Binding a greasy, charge-rimmed face of a BlaI/MecI/CopY family regulator

Aromatic and aliphatic side chains cover one helical face of this target, a BlaI/MecI/CopY family transcriptional regulator from a Saprospiraceae bacterium, while lysines, an arginine and several acids line its edges. A binder has to shield the greasy middle from water without burying unpartnered polar groups or crowding like charges.

Target sequence: MNNLNPLEEEIMQLFWELEKAFPKEIIAYLKEPIPPYNTVLSTIRKLEKEGYLAFRRFGKSHQYYPLVKKGEYSRSFFKKLYHKYLNSDKAELLSYFMEEEDMDTEDIKKLLKSMKDKNHD

Starting minibinder, 91 residues: SRYLRAFFTFLVLLEHRGNFDELAEYFEGLPRALDVLRRIRDASTEEALEIFVDFFIELEEEEEEDEEGEDEFEELFEAAEEYLEAYLASQ

Here is the predicted structure of the unmutated complex.
Amino acid sequence: MNNLNPLEEEIMQLFWELEKAFPKEIIAYLKEPIPPYNTVLSTIRKLEKEGYLAFRRFGKSHQYYPLVKKGEYSRSFFKKLYHKYLNSDKAELLSYFMEEEDMDTEDIKKLLKSMKDKNHD
Amino acid sequence: SRYLRAFFTFLVLLEHRGNFDELAEYFEGLPRALDVLRRIRDASTEEALEIFVDFFIELEEEEEEDEEGEDEFEELFEAAEEYLEAYLASQ
Repeated sequence: MNNLNPLEEEIMQLFWELEKAFPKEIIAYLKEPIPPYNTVLSTIRKLEKEGYLAFRRFGKSHQYYPLVKKGEYSRSFFKKLYHKYLNSDKAELLSYFMEEEDMDTEDIKKLLKSMKDKNHD
Repeated sequence: SRYLRAFFTFLVLLEHRGNFDELAEYFEGLPRALDVLRRIRDASTEEALEIFVDFFIELEEEEEEDEEGEDEFEELFEAAEEYLEAYLASQ
């Protein structure tokens, strides 16, 4: 199970909340800046192709719904993060956490400083 | 995202489980987190991950059913931050 990029993750979170949705409904809930409709549609189709979503047909429209449960994704995500932690030095971990923009840099630095003895025998 | 903050929290618990008495003080108001910490203390690293992930998924499910403002995960993350700040100040 692959990690989702930020747009993919936002779309999946919406599908887990809504349980089923047409692409137009997804775009209505996306955070700004809202991507072009064709970008959202292609992302949803990619998620379907990769096994995260399936759909039912309603005439010419497709209503999508999750195939991967939120808990299954969460567990897979944490396992991948754990493997990165095991296989990375502190600089690589710092770079990884900083790329996500979700974390205060000072918190990350404090954690890594507390781990110093483990990484530098 | 919340996943990275949760993983940060897990690493604090994992890396500092040997300092249990001091770490546990920061989680006094969080009895489920204290239970998780006790279980992690005696677990292998891989078992510790599974214990924490199960707990995190449980918290996520409770949030979806209960739309209360503050959630237990934010308190957990803040407790880990406070512990880490105090730990580093004492070194």

Every structure here was predicted, and every verdict on binding came from scoring those models rather than from measurement.

At the start, binder helix 1 lay across the hydrophobic middle, including target Phe78, Leu81 and Phe97. Helix 4 ran along target Lys70 to Tyr82, and helix 5 met target Asp107 to Ser114. All mutations were in the binder. Each design was compared with the working design, the best so far, and its mutations were carried forward only if it was superior.

Design 1, Y3L+L11Q, was inferior by the score. Binder Tyr3 in helix 1 had rested against target Tyr73, Phe77 and Phe78 and hydrogen-bonded to Ser74. Leucine kept the aromatic neighbors but lost that bond and the reach to target Glu9. Binder Gln11 put a polar amide against target Tyr85 and Leu111, so either mutation could have been costly.

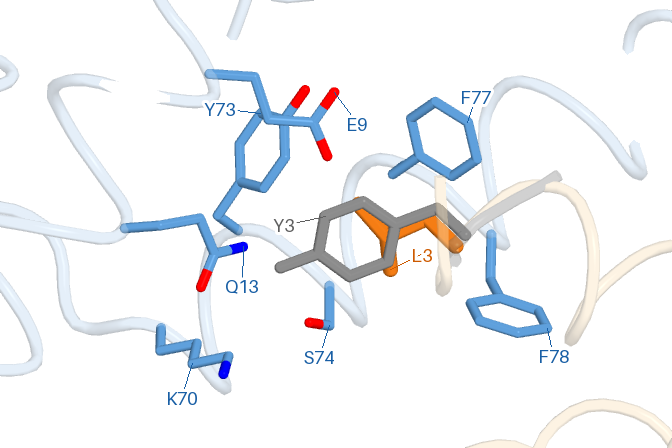
Y3L near target Tyr73, Ser74, Phe77 and Phe78, with the old side chain gray, the new one orange and target residues blue. Here and below, any dashes link polar atoms that lie close in one sampled model; the discussion ignores those that don't recur across predictions.

L4A+I57D+E85D, design 2, was predicted to impair binding. Binder Ala4 fell short of target Leu81, and Asp85 in helix 5 preserved the salt bridge to target Lys110. In helix 4, Asp57 traded isoleucine's nonpolar contacts for a hydrogen bond to target Ser74 and a salt bridge to Arg75, which may not have repaid the cost of stripping water from a carboxylate.

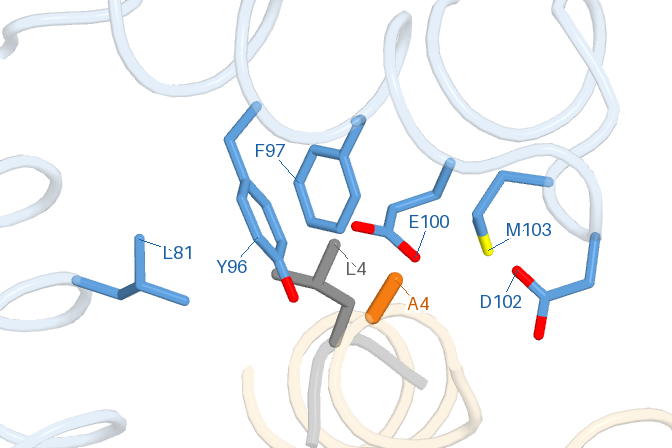
L4A beside target Leu81, Tyr96, Phe97 and Met103.

Design 3 carried F7Y+F8V and was predicted to be harmful. Binder Phe7 had sat among target Phe78, Leu81, Tyr82, Tyr85 and Phe97. Tyrosine hydrogen-bonded to the Leu81 backbone but lost Tyr85. Binder Val8 kept only target Leu111, leaving Met103 and Asp107, so the pair probably covered the hydrophobic middle less well.

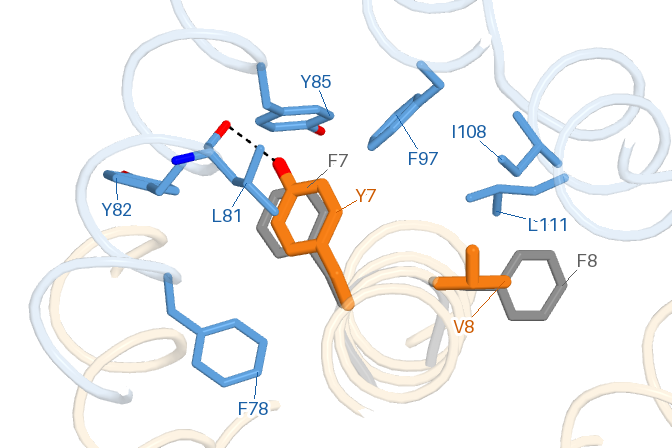
F7Y+F8V among target Phe78, Leu81, Tyr82, Phe97 and Leu111.

With L4A+A6G, design 4 was predicted to be harmless. Binder Ala4 again gave up target Leu81 while reaching Met103, and Gly6 only grazed target Phe78. This tolerance pointed toward I57D or E85D as the trouble in design 2.

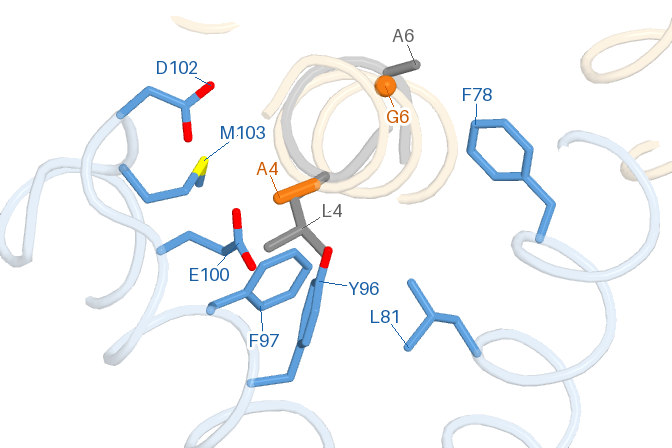
L4A+A6G with target Phe78, Leu81, Phe97 and Met103.

Design 5, L14M+I57D, came out inferior by the score. Binder Leu14 had only brushed target Tyr85, and methionine made no lasting contact. Asp57 again bonded to target Ser74 and Arg75, while binder Tyr3 lost its own bond to Ser74. Aspartate was the shared suspect with design 2, though it was never tested alone.

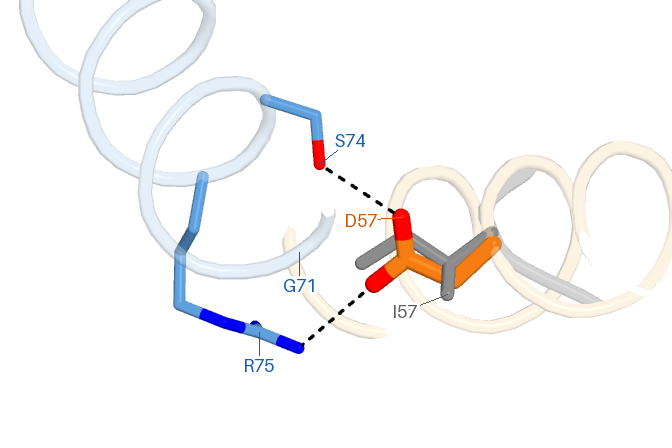
I57D facing target Gly71, Ser74 and Arg75.

For design 6, T45D+V53I was predicted to improve binding. Binder Ile53 in helix 4 met target Arg75 and Phe78 as valine had, and its extra carbon may have filled the space more snugly. Binder Asp45 largely withdrew from target Tyr82, and Arg5 gained a hydrogen bond to the target Asp102 backbone. Credit could not be divided, and both mutations entered the working design.

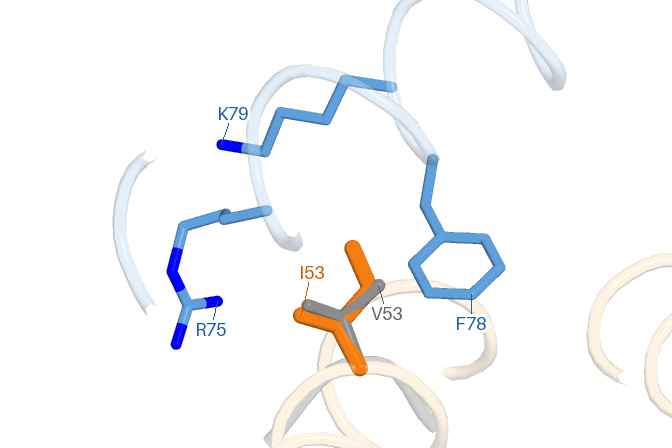
V53I against target Arg75, Phe78 and Lys79.

L4Y+L13I+E62A made design 7 superior by the score. Binder Leu4 had touched target Leu81, Phe97 and Glu100, and tyrosine's broad ring added Phe77, Tyr96 and Met103. Binder positions 13 and 62 stayed out of the interface, so wider coverage by Tyr4 was the likeliest cause, although it was not isolated. This became the working design.

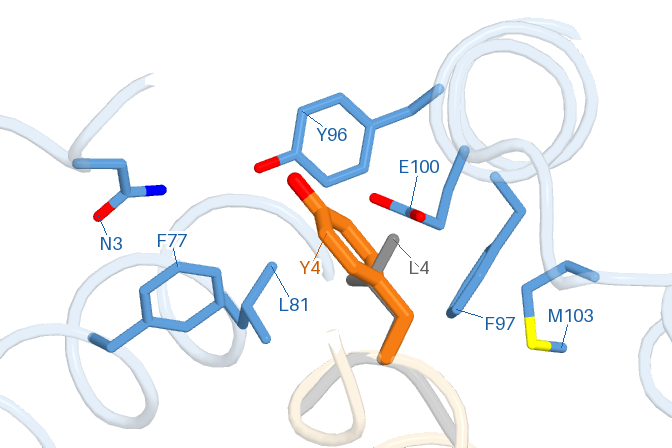
L4Y among target Phe77, Leu81, Tyr96, Phe97, Glu100 and Met103.

Design 8, R2Q+R5I+F56I, was predicted to impair binding severely. Binder Gln2 lost a faint contact with target Asp102, Ile5 scarcely reached Met103 where arginine had lain against it, and binder Tyr4 also left Met103. In helix 4, Ile56 kept target Phe78 but lost Ser74. Thinner packing in both regions may have added up.

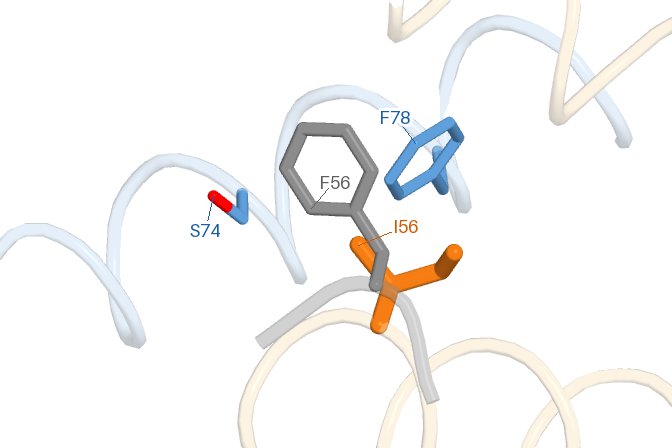
F56I next to target Ser74 and Phe78.

F7L+I53L left design 9 far inferior by the score. Binder Leu7 no longer reached target Tyr85, while Leu53 kept isoleucine's partners. Nearby, binder Tyr3 lost target Phe78, and Tyr4 lost Phe77 and Tyr96. Removing the central ring may have unsettled helix 1, though altered branching at position 53 could also have mattered.

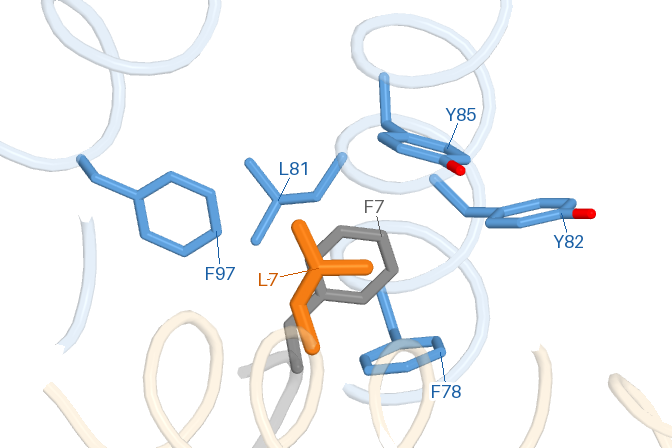
F7L surrounded by target Phe78, Leu81, Tyr82, Tyr85 and Phe97.

In design 10, E81D+L88V was predicted to be harmless. Both sat in binder helix 5. Asp81 remained near the like charge of target Asp107, and Val88 held target Lys110 while giving up Lys113 and Ser114. Those outer contacts apparently contributed little.

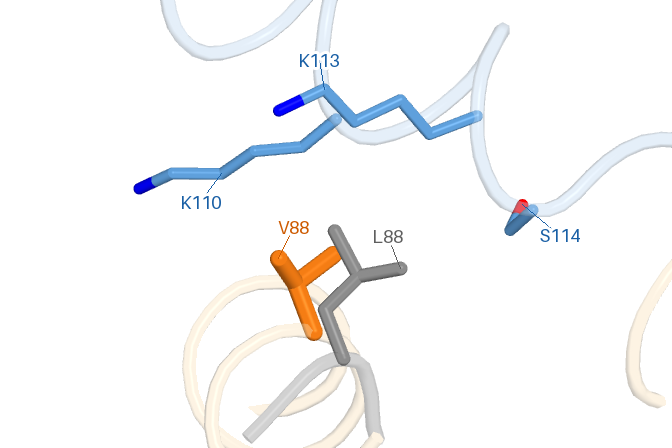
L88V near target Lys110, Lys113 and Ser114.

Design 11, Y4F+A6G+D35E, was about level by the score. Binder Phe4 retained all of tyrosine's partners except target Tyr96, suggesting that the hydroxyl was dispensable. Gly6 again drew back from target Phe78, and binder position 35 in helix 3 lay outside the interface.

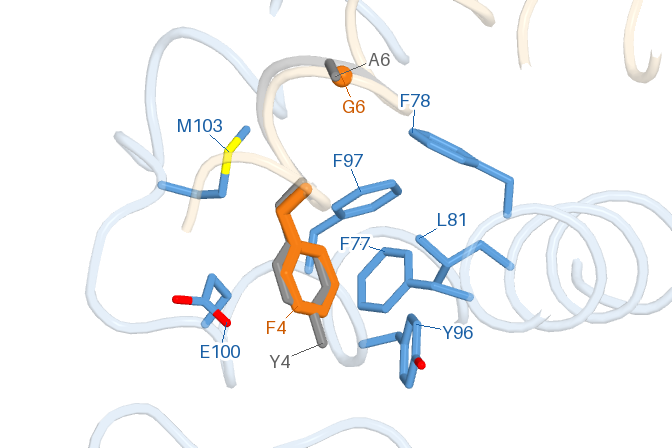
Y4F+A6G with target Phe77, Phe78, Tyr96 and Phe97.

Design 12 combined R2K+F7Y+D54S and was predicted to be harmful. Binder Tyr7 again bonded to the target Leu81 backbone, this time losing both Tyr82 and Tyr85. Binder Lys2 approached the like charge of target Lys70, and Ser54 gave up the salt bridge to target Arg75. Each was a plausible cost.

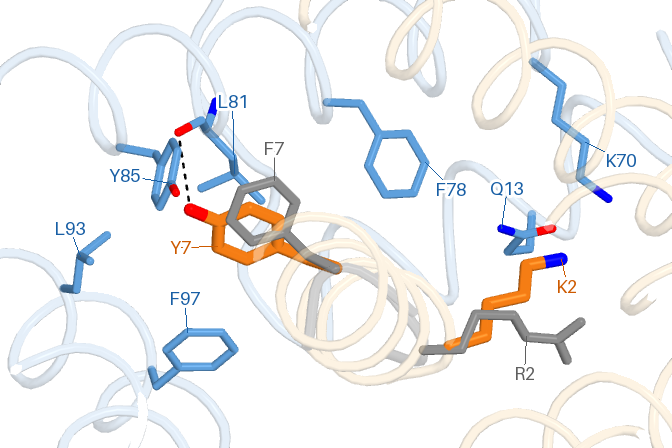
F7Y+R2K with target Lys70, Phe78, Leu81, Tyr85 and Phe97.

A large predicted impairment of binding followed Y3N+F7I+E15Q in design 13. Binder Asn3 kept the hydrogen bond to target Ser74 but lost Tyr73 and Phe78, and Ile7 lost target Tyr82 and Tyr85. Binder Gln15 still bonded to Tyr85 but left target Met115. Preserving these hydrogen bonds evidently did not make up for the lost packing.

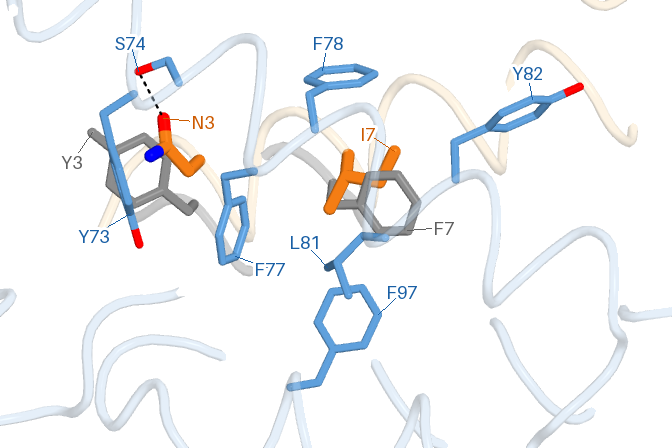
Y3N+F7I among target Tyr73, Ser74, Phe77, Phe78 and Tyr82.

Design 14, L14N+E60R+L88R, was predicted to be very harmful. Binder Glu60 in helix 4 had lain against target Lys70 and hydrogen-bonded to Ser74, whereas arginine lost the bond and set positive charge beside the lysine. Binder Asn14 left target Tyr85, Arg88 found no stable partner, and Glu85 lost its salt bridge to target Lys110. Repulsion from the lysine-rich edges was a reasonable inference.

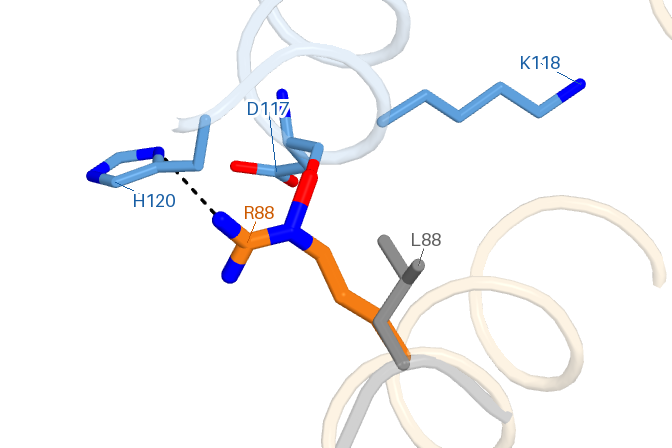
L88R with target Asp117, Lys118 and His120, the old binder laid onto the new pose.

With F7Y+F56Y+E81N, design 15 was inferior by the score. Binder Tyr56 kept phenylalanine's partners, and Asn81 replaced a like-charge pairing with hydrogen bonds to target Asp107 and Lys110, which looked favorable. Binder Tyr7, however, again lost target Tyr82 and Tyr85. Its recurrence in inferior designs suggested that a hydroxyl suited this greasy pocket poorly.

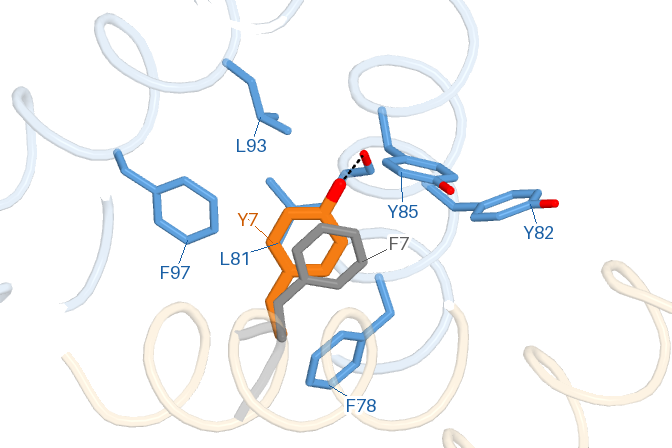
F7Y amid target Phe78, Leu81, Tyr82, Tyr85 and Phe97.

E50N+Y87F, design 16, was predicted to leave binding essentially unchanged. Binder Asn50 in helix 4 surrendered salt bridges to target Arg75 and Lys79, while Phe87 met target Ser114 as tyrosine had. Water competes for surface charges, which may explain why those bridges were expendable.

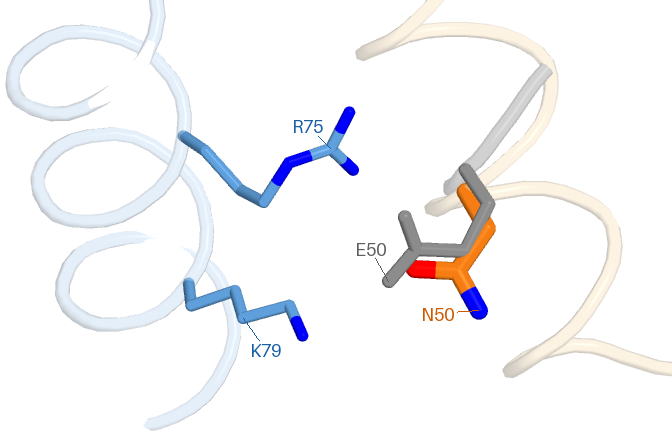
E50N opposite target Arg75 and Lys79.

Design 17, L11F+E85N+L88G, was predicted to impair binding. Binder Phe11 added target Phe97, but binder Tyr4 lost target Leu81 and Phe7 lost Tyr85, perhaps through crowding. Binder Asn85 reduced the salt bridge with target Lys110 to a hydrogen bond. Gly88 made no contact and may have frayed helix 5, since glycine is a poor helix former.

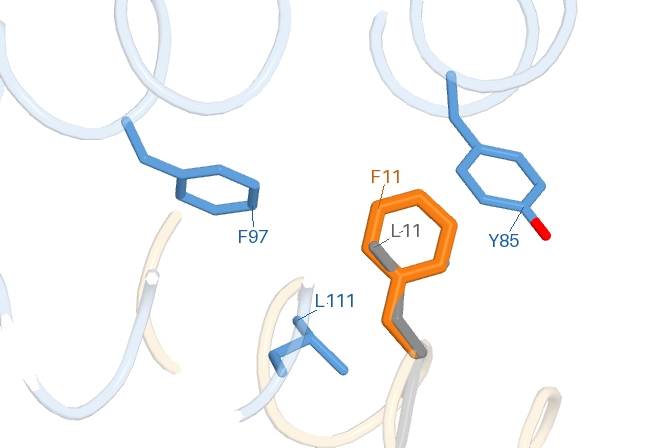
L11F beside target Tyr85, Phe97 and Leu111.

In design 18, A6G+Y26F+F55L was predicted to be harmless. Binder Gly6 once more loosened its contact with target Phe78, and binder Tyr3 slipped off that ring without an evident penalty. Binder positions 26 and 55, in helices 2 and 4, did not engage the target.

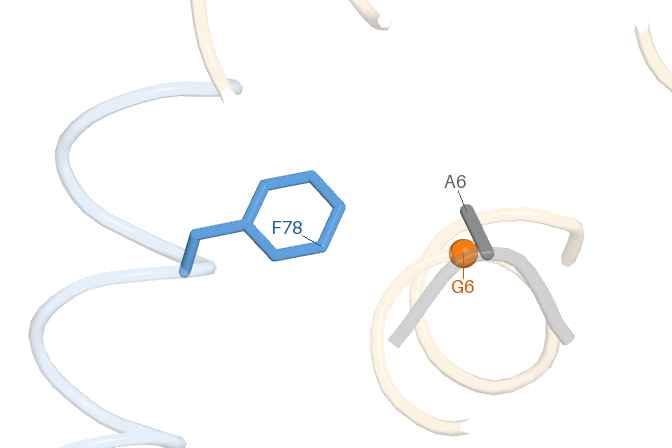
A6G next to target Phe78.

Design 19, E64A+F77L, was neither superior nor inferior by the score. Binder Ala64 at the far end of helix 4 lost the salt bridge to target Lys70. The binder's own Phe77 in helix 5 had only skimmed target Met103 and Asp107, and leucine left them. Both contacts seemed peripheral.

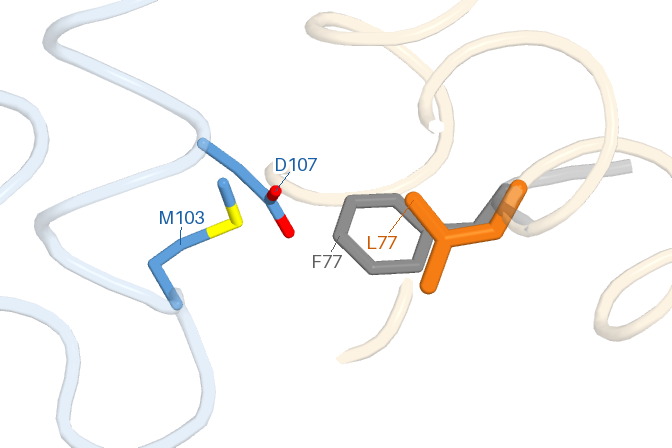
F77L near target Met103 and Asp107.

The best overall was design 7, carrying L4Y+L13I+T45D+V53I+E62A. It was superior to the start by the score, and its interface was predicted with confidence.

Final sequence: SRYYRAFFTFLVILEHRGNFDELAEYFEGLPRALDVLRRIRDASDEEALEIFIDFFIELEEAEEEDEEGEDEFEELFEAAEEYLEAYLASQ

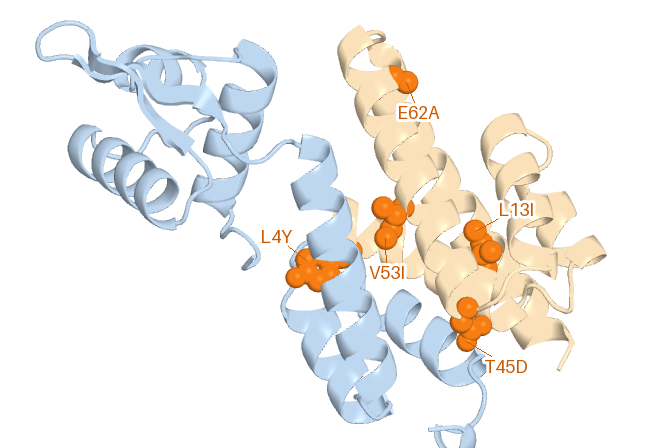
The whole final complex, with the target pale blue, the binder pale orange and side chains that differ from the start as orange spheres.

The predictions favored a binder whose helix 1 covered the target's hydrophobic middle with aromatic rings. They favored phenylalanine at binder position 7, among target Phe78, Leu81, Tyr82, Tyr85 and Phe97, since every design with tyrosine, leucine or isoleucine there was inferior. Position 4 suited tyrosine or phenylalanine, spanning target Phe77 to Met103. Binder Tyr3, Arg5, Phe8, Leu11 and Leu14 also appeared worth keeping, although mutations always came in groups and individual assignments remained inferences.

In binder helix 4, the models favored Ile53 and Phe56 against target Phe78, a nonpolar side chain at 57, and acids at 54 and 60 near target Arg75 and Lys70. In helix 5, they favored glutamate at 85 facing target Lys110, and leucine or valine at 88. Binder position 6, the salt bridges from 50 and 64, and the hydroxyl at 87 looked negotiable. The predictions argued against shrinking the rings at binder positions 3, 7, 8 and 56, exchanging hydrophobic packing for polar bonds, and placing positive charge beside the target's lysines.